# Editing an antibody Fv against the Copine-B C2 domain

The target is the C2 domain of Copine-B from Dictyostelium discoideum.

Target sequence: ETGVIEITAEEIRETGHNFLFKINGTKLDKKDLFTSDPYFKIYKTSSSGNVLVYQSVVIKNTLNPNYEPVMMKLEELNNGDMFRELVFEFWDHDSVGEHDFIGLFTTNADTVLKGITREFPLIN

Starting Fv, with heavy (HC) and light (LC) chains each numbered sequentially: VH: QVQLVQSGAEVKKPGASVKVSCKAFGYTFGDSKIHWVRQAPGQGLEWVGWIDPAFVEINYAQKFQGRVTMTRDTSISTAYMELSRLRSDDTAVYYCARRDKRDKADVIWGQGTMVTVSS VL: DIQMTQSPSSVSASVGDRVTIACRASESISNKLNWYQQRPGKAPQLLIYAADKLGSGVPSRFSGSGSGTDFTLTINSLQPEDFATYYCQQRNSPYRTFGGGTKLEIK

Co-folded model of the target and the binder:
């Protein structure tokens, strides 16, 4: 029982070193729900713990979100290290209770830019 | 260690305002809502409201609408609760609390801030 | 607002006793009910969440039950550290409400 995330990305060097990511999700549910308000967070790993580097908008009432492209500076994303582990966490926004965890995957900028692996199953 | 550390005790006169701070340690501040709960001397717990630091979403108990303001400063991982037009019955210990983002069994409370309102 | 009614307001008991505390919601809250323990002079601590699940580090002598509107906290074989005040809290609404509390005193 897993949602799947598709990522496509490219490097943009015209105004510094930037990454442009396009993220889409499929079947992003926590068990026994018919709909979701998904959003995601990206953390870079470090010896002192994970550091939040990006939080997406919430897309309401869908299990299959299509997020607008995201532009980020490489320095902010991974401190210039293409192999730094990045954690992508997906959450269901809840204005009544606590936000609910959908799942996560880990990757790095090099893997995503090469495009050989474009789909990442969420692990819960 | 996950910890919420609150500002010190306050003594205020009726009609004044008080702003209590709650600084988070040991977790990513934007990952969890911060709840505020108060307790008058000898009385039960009363929920004041919550703020979601990441989305700046807020809900206040109806009793406090118009008198309470919850804010946060993400650069220093700190939530604030400000209560205005204080009355003597606002005398209470004010607590902040948060639940872990994934483990619903893990709830952490601040140490409490005594606010005394007297003439 | 969802009103939470606790009973009794206080109870006297001895070490080793079994105690039950009731909490009733003014409307159905499914299983979205927490129990908190508060020792004198201390901040509250989570005891039970989702009506029947133990909080982190909570001894198995505590248990919760119920759903809908009627909920029970049970303490089997009271220990000296269990003499405290207990609160239920509903989380079914964005506007949380606590019960009035039950003070558990040594007999």

All structures and binding outcomes here are computed predictions, not measurements.

## Step 1: HC D31E

The HC D31E variant is predicted to bind less tightly than the parent sequence. In CDR-H1, D31 forms a salt bridge with target K41 and a hydrogen bond to target Y43. Glutamate keeps the charge but adds a methylene, and the variant cannot be placed reliably on the target. Reach probably matters here, and D31 stays.

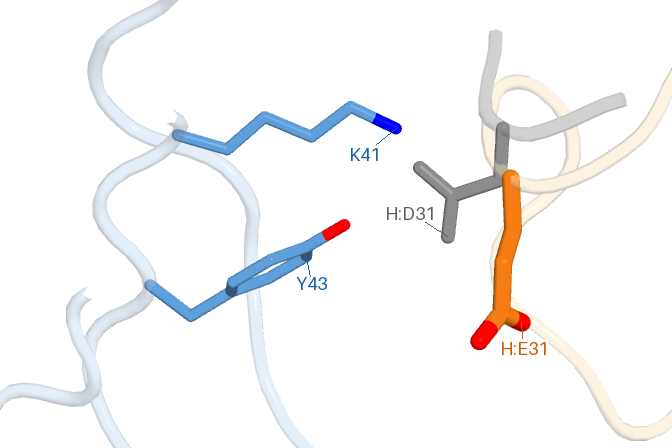
HC D31E, with the old side chain in gray, the new one in orange, and target K41 and Y43 in blue. Here and below, any dashes link polar atoms that lie close in one sampled model; the text follows the consensus of the predictions, so the two can differ.

## Step 2: LC R96W

Consider LC R96W, which worsens predicted binding. This CDR-L3 arginine donates a hydrogen bond to the backbone of target V96, in a loop. The variant's binding geometry is uncertain, but a rigid, neutral indole plausibly cannot stand in for a flexible, charged donor. The edit is dropped.

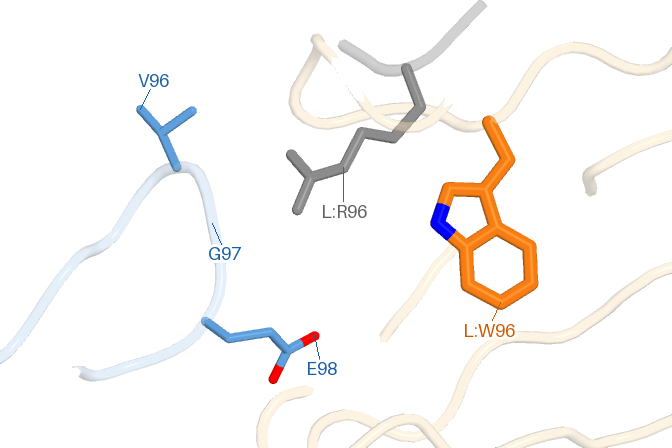
LC R96W beside target V96, G97 and E98.

## Step 3: HC F55Q

Predicted affinity after HC F55Q is reduced. F55, in CDR-H2, nestles against target Y39, Q55, V58, H93 and H99, a patch rich in rings. No dependable model of the variant complex emerges. Flexible, polar glutamine likely lacks the broad surface this patch favors, and F55 is retained.

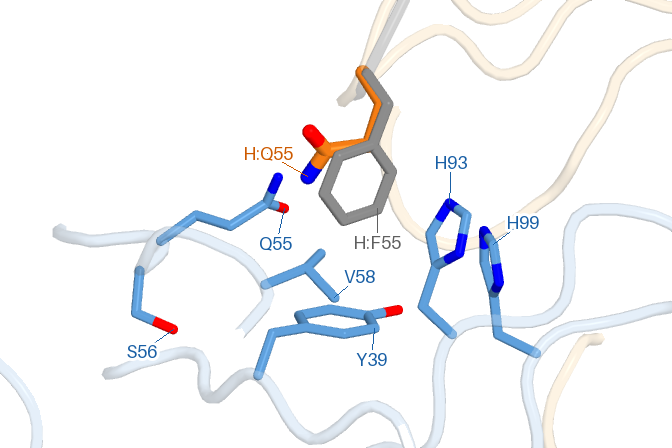
HC F55Q laid onto the parent's pose, with target Y39, Q55, V58, H93 and H99.

## Step 4: HC F55L

The HC F55L form is modelled to grip the target less tightly. Leucine keeps a hydrophobic side chain where phenylalanine meets target Y39, H93 and H99, yet its placement is also unresolved. Hydrophobicity alone therefore seems insufficient, and the ring's size or flatness may matter. The parent sequence stands.

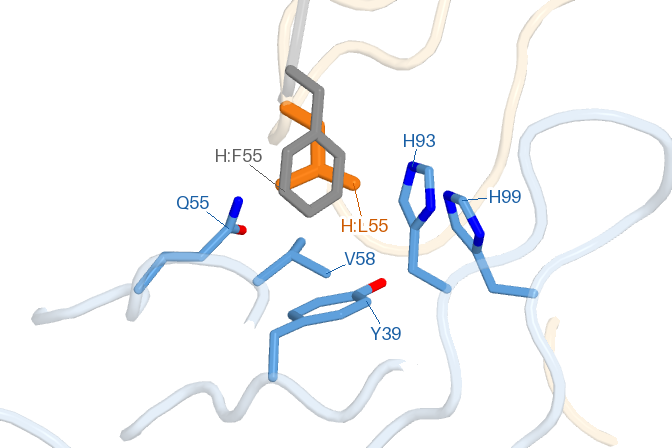
HC F55L among target Y39, Q55, V58, H93 and H99.

## Step 5: HC D31N

Note that HC D31N is expected to weaken the complex. Asparagine is about the size of aspartate and could still hydrogen-bond to target Y43, but it cannot form the salt bridge with target K41. Its actual contacts are uncertain. Together with D31E, this suggests that the position needs both negative charge and short reach, and D31 remains.

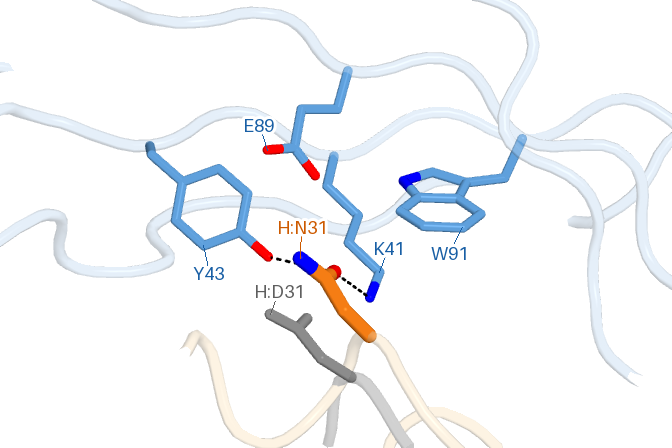
HC D31N near target K41, Y43, E89 and W91.

## Step 6: LC P94A

Under LC P94A, computed affinity hardly moves. Alanine rests against target V96, as the CDR-L3 proline does, so the ring appears dispensable. Elsewhere, HC T28 loses its contact with target Y43 at no evident net cost. The parent sequence keeps P94.

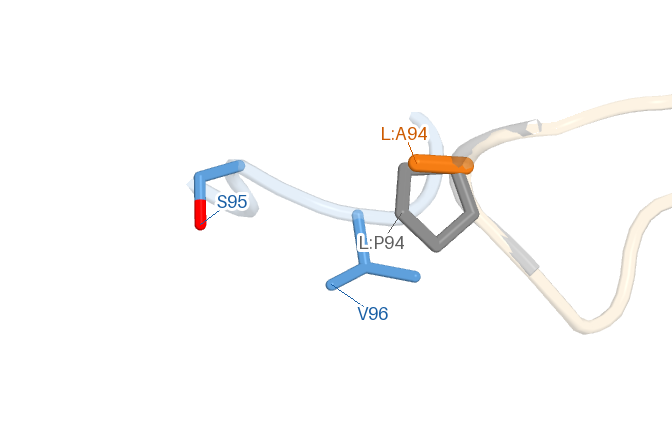
LC P94A next to target S95 and V96.

## Step 7: HC E57M

The complex with the HC E57M variant is predicted to be looser than with the parent sequence. E57, in CDR-H2, lies against target H93 and hydrogen-bonds to it. Methionine offers similar length but is a poor hydrogen-bond partner. That may explain the loss, although there is no trustworthy structure of the variant to check. E57 stays.

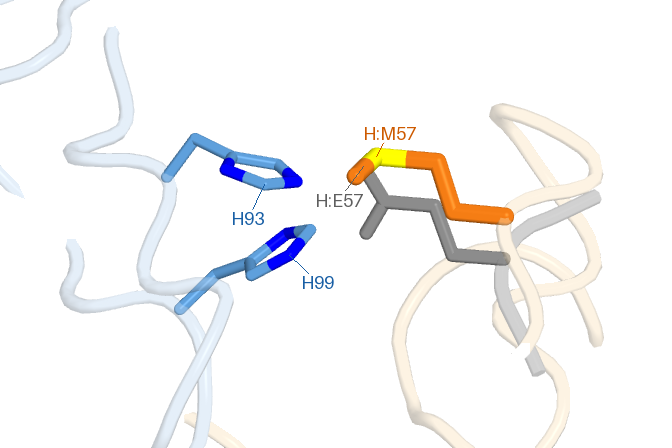
HC E57M with target H93 and H99.

## Step 8: HC G30L

Consider HC G30L, which improves predicted binding. The CDR-H1 glycine only grazes target K41, whereas leucine reaches target L52 on a strand. Pairing these leucines plausibly buries nonpolar surface that glycine leaves unused.

Other contacts shift and may contribute. HC K101 gains a hydrogen bond to target Y43, and LC R96 gains a salt bridge with target E98. Meanwhile, HC T28 leaves target Y43, and HC K33 loses its hydrogen bond to the backbone of target D94. G30L joins the parent sequence.

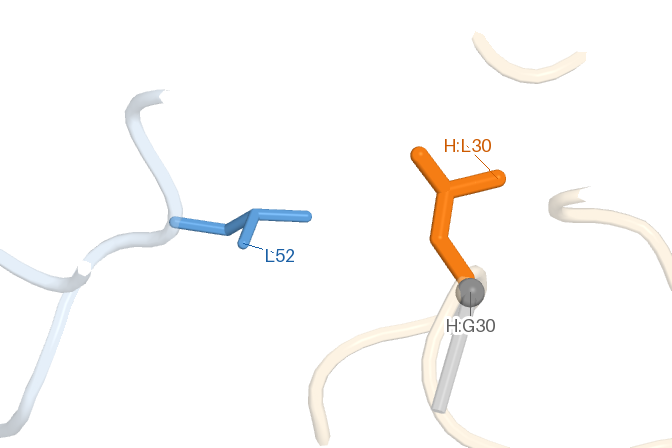
HC G30L beside target L52.

## Step 9: HC K104N

Predicted affinity after HC K104N is sharply reduced. This CDR-H3 lysine forms a salt bridge with target D100 in the starting design, but only brushes it in the current parent sequence. So slight a contact does not explain so large a loss, and the variant's pose is unsettled. Removing positive charge near an acidic loop is one possible cause. K104 is kept.

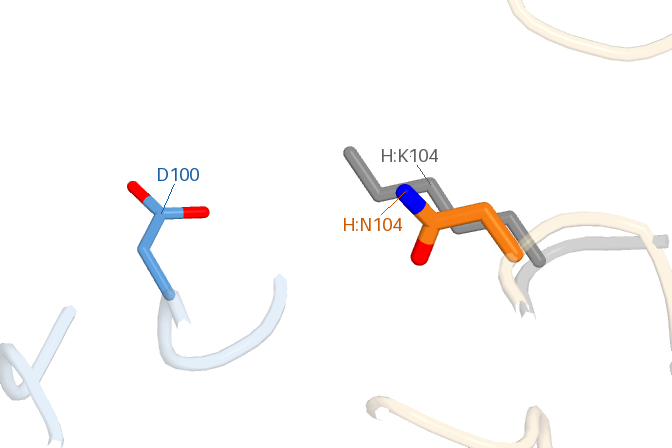
HC K104N near target D100.

## Step 10: HC R99H

The HC R99H form is predicted to grip the target far less tightly. R99, in CDR-H3, lies along target E98 and forms a salt bridge with it. Histidine is shorter and mostly uncharged at neutral pH, so it probably cannot maintain that pairing. The variant has no convincing bound arrangement and is set aside.

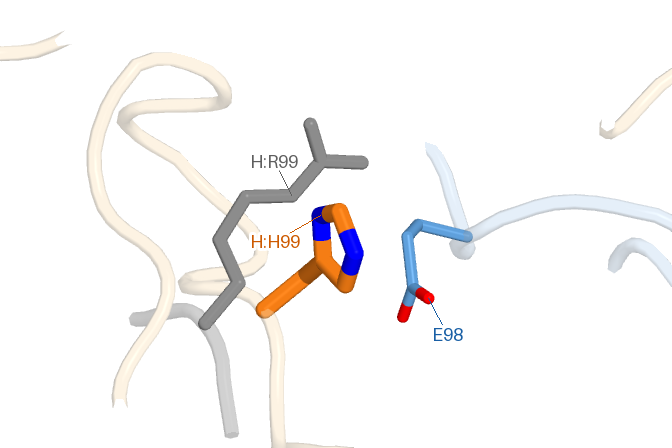
HC R99H with target E98.

## Step 11: HC F55S

Note that HC F55S is expected to weaken the complex greatly. Small, polar serine would leave much of the space against target Y39, Q55, V58, H93 and H99 unfilled, though its position cannot be established. Glutamine, leucine and serine all fall short, which points to a need for the aromatic ring. F55 stays.

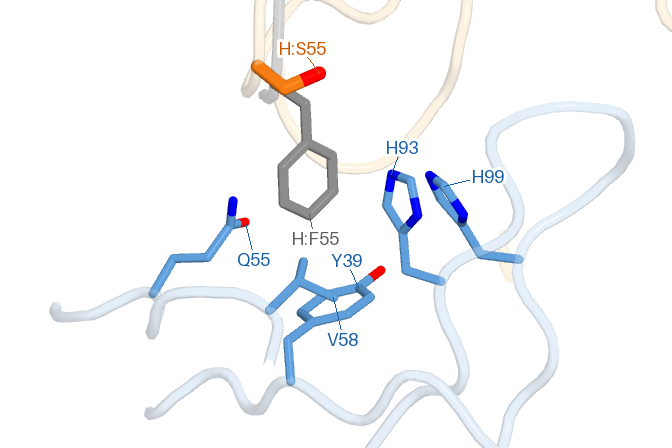
HC F55S laid onto the parent's pose, with target Y39, Q55, V58, H93 and H99.

## Step 12: HC R99Q

Under HC R99Q, computed affinity falls steeply. Glutamine can donate hydrogen bonds but cannot replace arginine's salt bridge with target E98, and the bound geometry again becomes unclear. As with histidine, the likely deficit is a positive charge on a long side chain. R99 is retained.

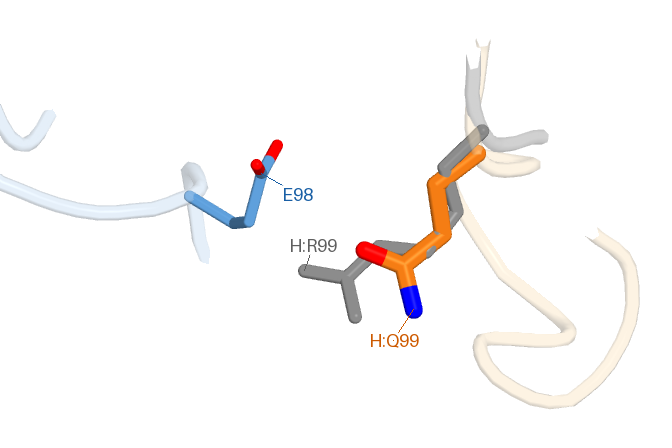
HC R99Q beside target E98.

## Step 13: HC R102Y

The HC R102Y variant is predicted to bind more tightly than the parent sequence. The CDR-H3 arginine leans on target W91 and F101, both on strands. Tyrosine keeps those contacts and adds a hydrogen bond to target E89, and its ring probably suits the aromatic surface better. Elsewhere, HC W50 now meets target V96, and HC E57 meets target S95. R102Y is carried forward alongside G30L.

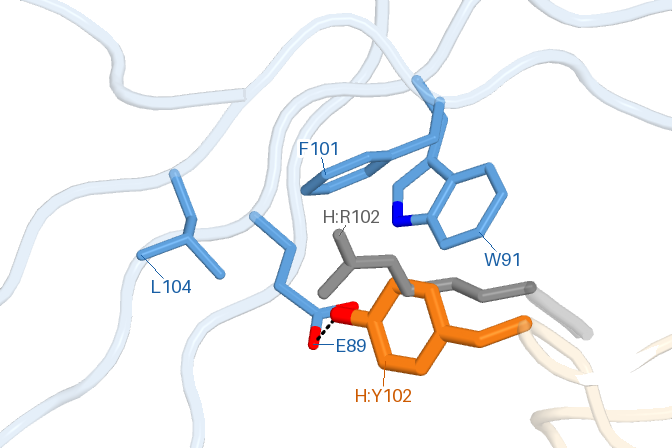
HC R102Y among target E89, W91, F101 and L104.

## Step 14: LC R91Y

Consider LC R91Y, which leaves predicted binding about the same. In CDR-L3, arginine's salt bridge with target E98 gives way to a glancing tyrosine contact with target V96. LC R96 also trades its bridge to target E98 for a hydrogen bond to the backbone of target V96, and the new HC W50 and HC E57 contacts disappear.

These losses do not account for the neutral outcome. Perhaps the LC bridges matter less because HC R99 also pairs with target E98. The parent sequence keeps R91.

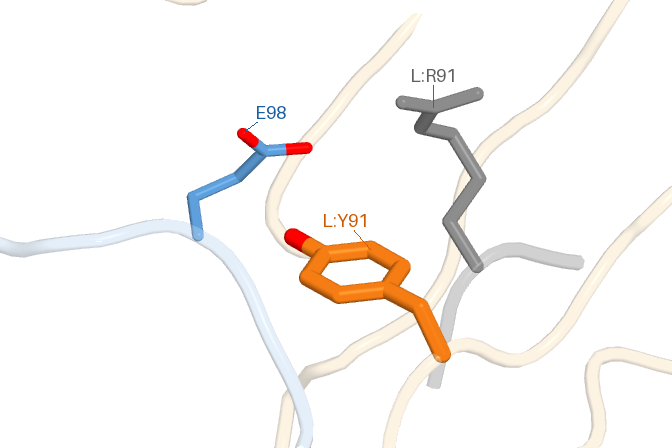
LC R91Y near target E98.

## Step 15: HC T28D

Predicted affinity after HC T28D is greatly reduced. In the parent sequence, this CDR-H1 threonine sits against target L52, the residue that HC L30 also reaches. The variant cannot be positioned with confidence, but partly burying a carboxylate beside leucine would likely be costly. T28 remains.

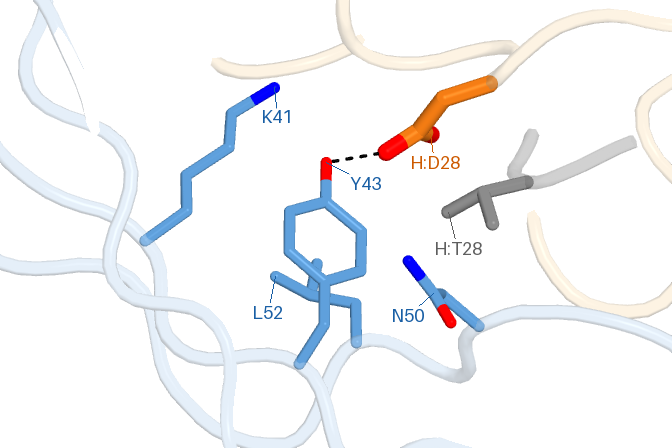
HC T28D with target K41, Y43, N50 and L52.

## Step 16: HC Y102F

Under HC Y102F, computed affinity moves upward. Removing the hydroxyl ends the hydrogen bond to target E89, while phenylalanine fits against target E89, W91 and F101. This suggests that the ring supplies the benefit at this position, and that the hydroxyl's bond may not repay the cost of shedding water. The edit is kept.

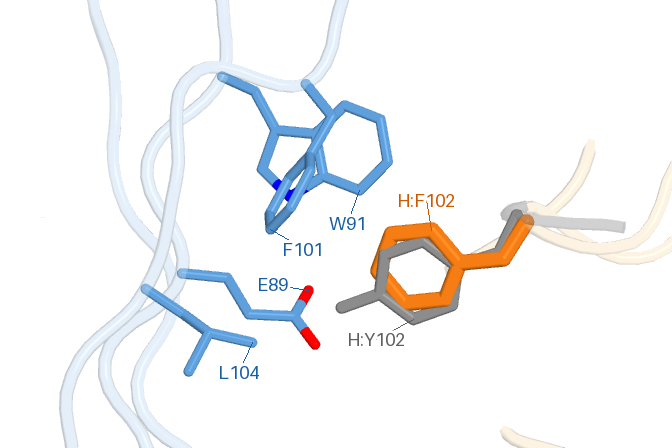
HC Y102F among target E89, W91, F101 and L104.

## The resulting design

The best design carries HC G30L/R102F relative to the start. It is predicted to bind far better, and its interface is modelled with confidence.

Final sequence: VH: QVQLVQSGAEVKKPGASVKVSCKAFGYTFLDSKIHWVRQAPGQGLEWVGWIDPAFVEINYAQKFQGRVTMTRDTSISTAYMELSRLRSDDTAVYYCARRDKFDKADVIWGQGTMVTVSS VL: DIQMTQSPSSVSASVGDRVTIACRASESISNKLNWYQQRPGKAPQLLIYAADKLGSGVPSRFSGSGSGTDFTLTINSLQPEDFATYYCQQRNSPYRTFGGGTKLEIK

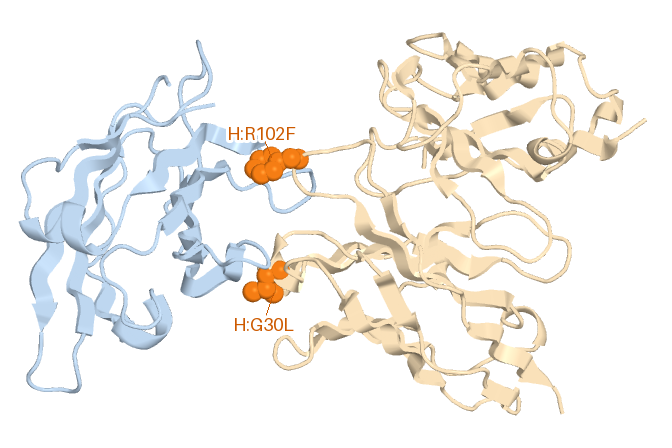
The whole final complex, with the target in pale blue, the binder in pale orange, and the HC G30L/R102F side chains as orange spheres.

## What this target wants from a binder

The predictions favor nonpolar side chains matched to the target's exposed hydrophobic and aromatic patches. Phenylalanine does best among the residues tried at HC 55, against target Y39, V58, H93 and H99, and at HC 102, against target W91 and F101. Target L52 is well served by leucine at HC 30, with uncharged threonine at HC 28.

Around these patches, they favor specific polar partners: short, acidic HC D31 for target K41 and Y43, and HC E57 for target H93. Along the target's acidic loop, they favor long, basic side chains at HC R99, HC K104 and LC R96. LC 91 and LC 94 look more forgiving, accepting tyrosine and alanine respectively.

The predictions argue against replacing the HC 55 ring with a nonaromatic side chain, lengthening or neutralizing HC D31, making HC 57 nonpolar, placing aspartate at HC 28, or removing the positive charge at HC 99, HC 104 or LC 96.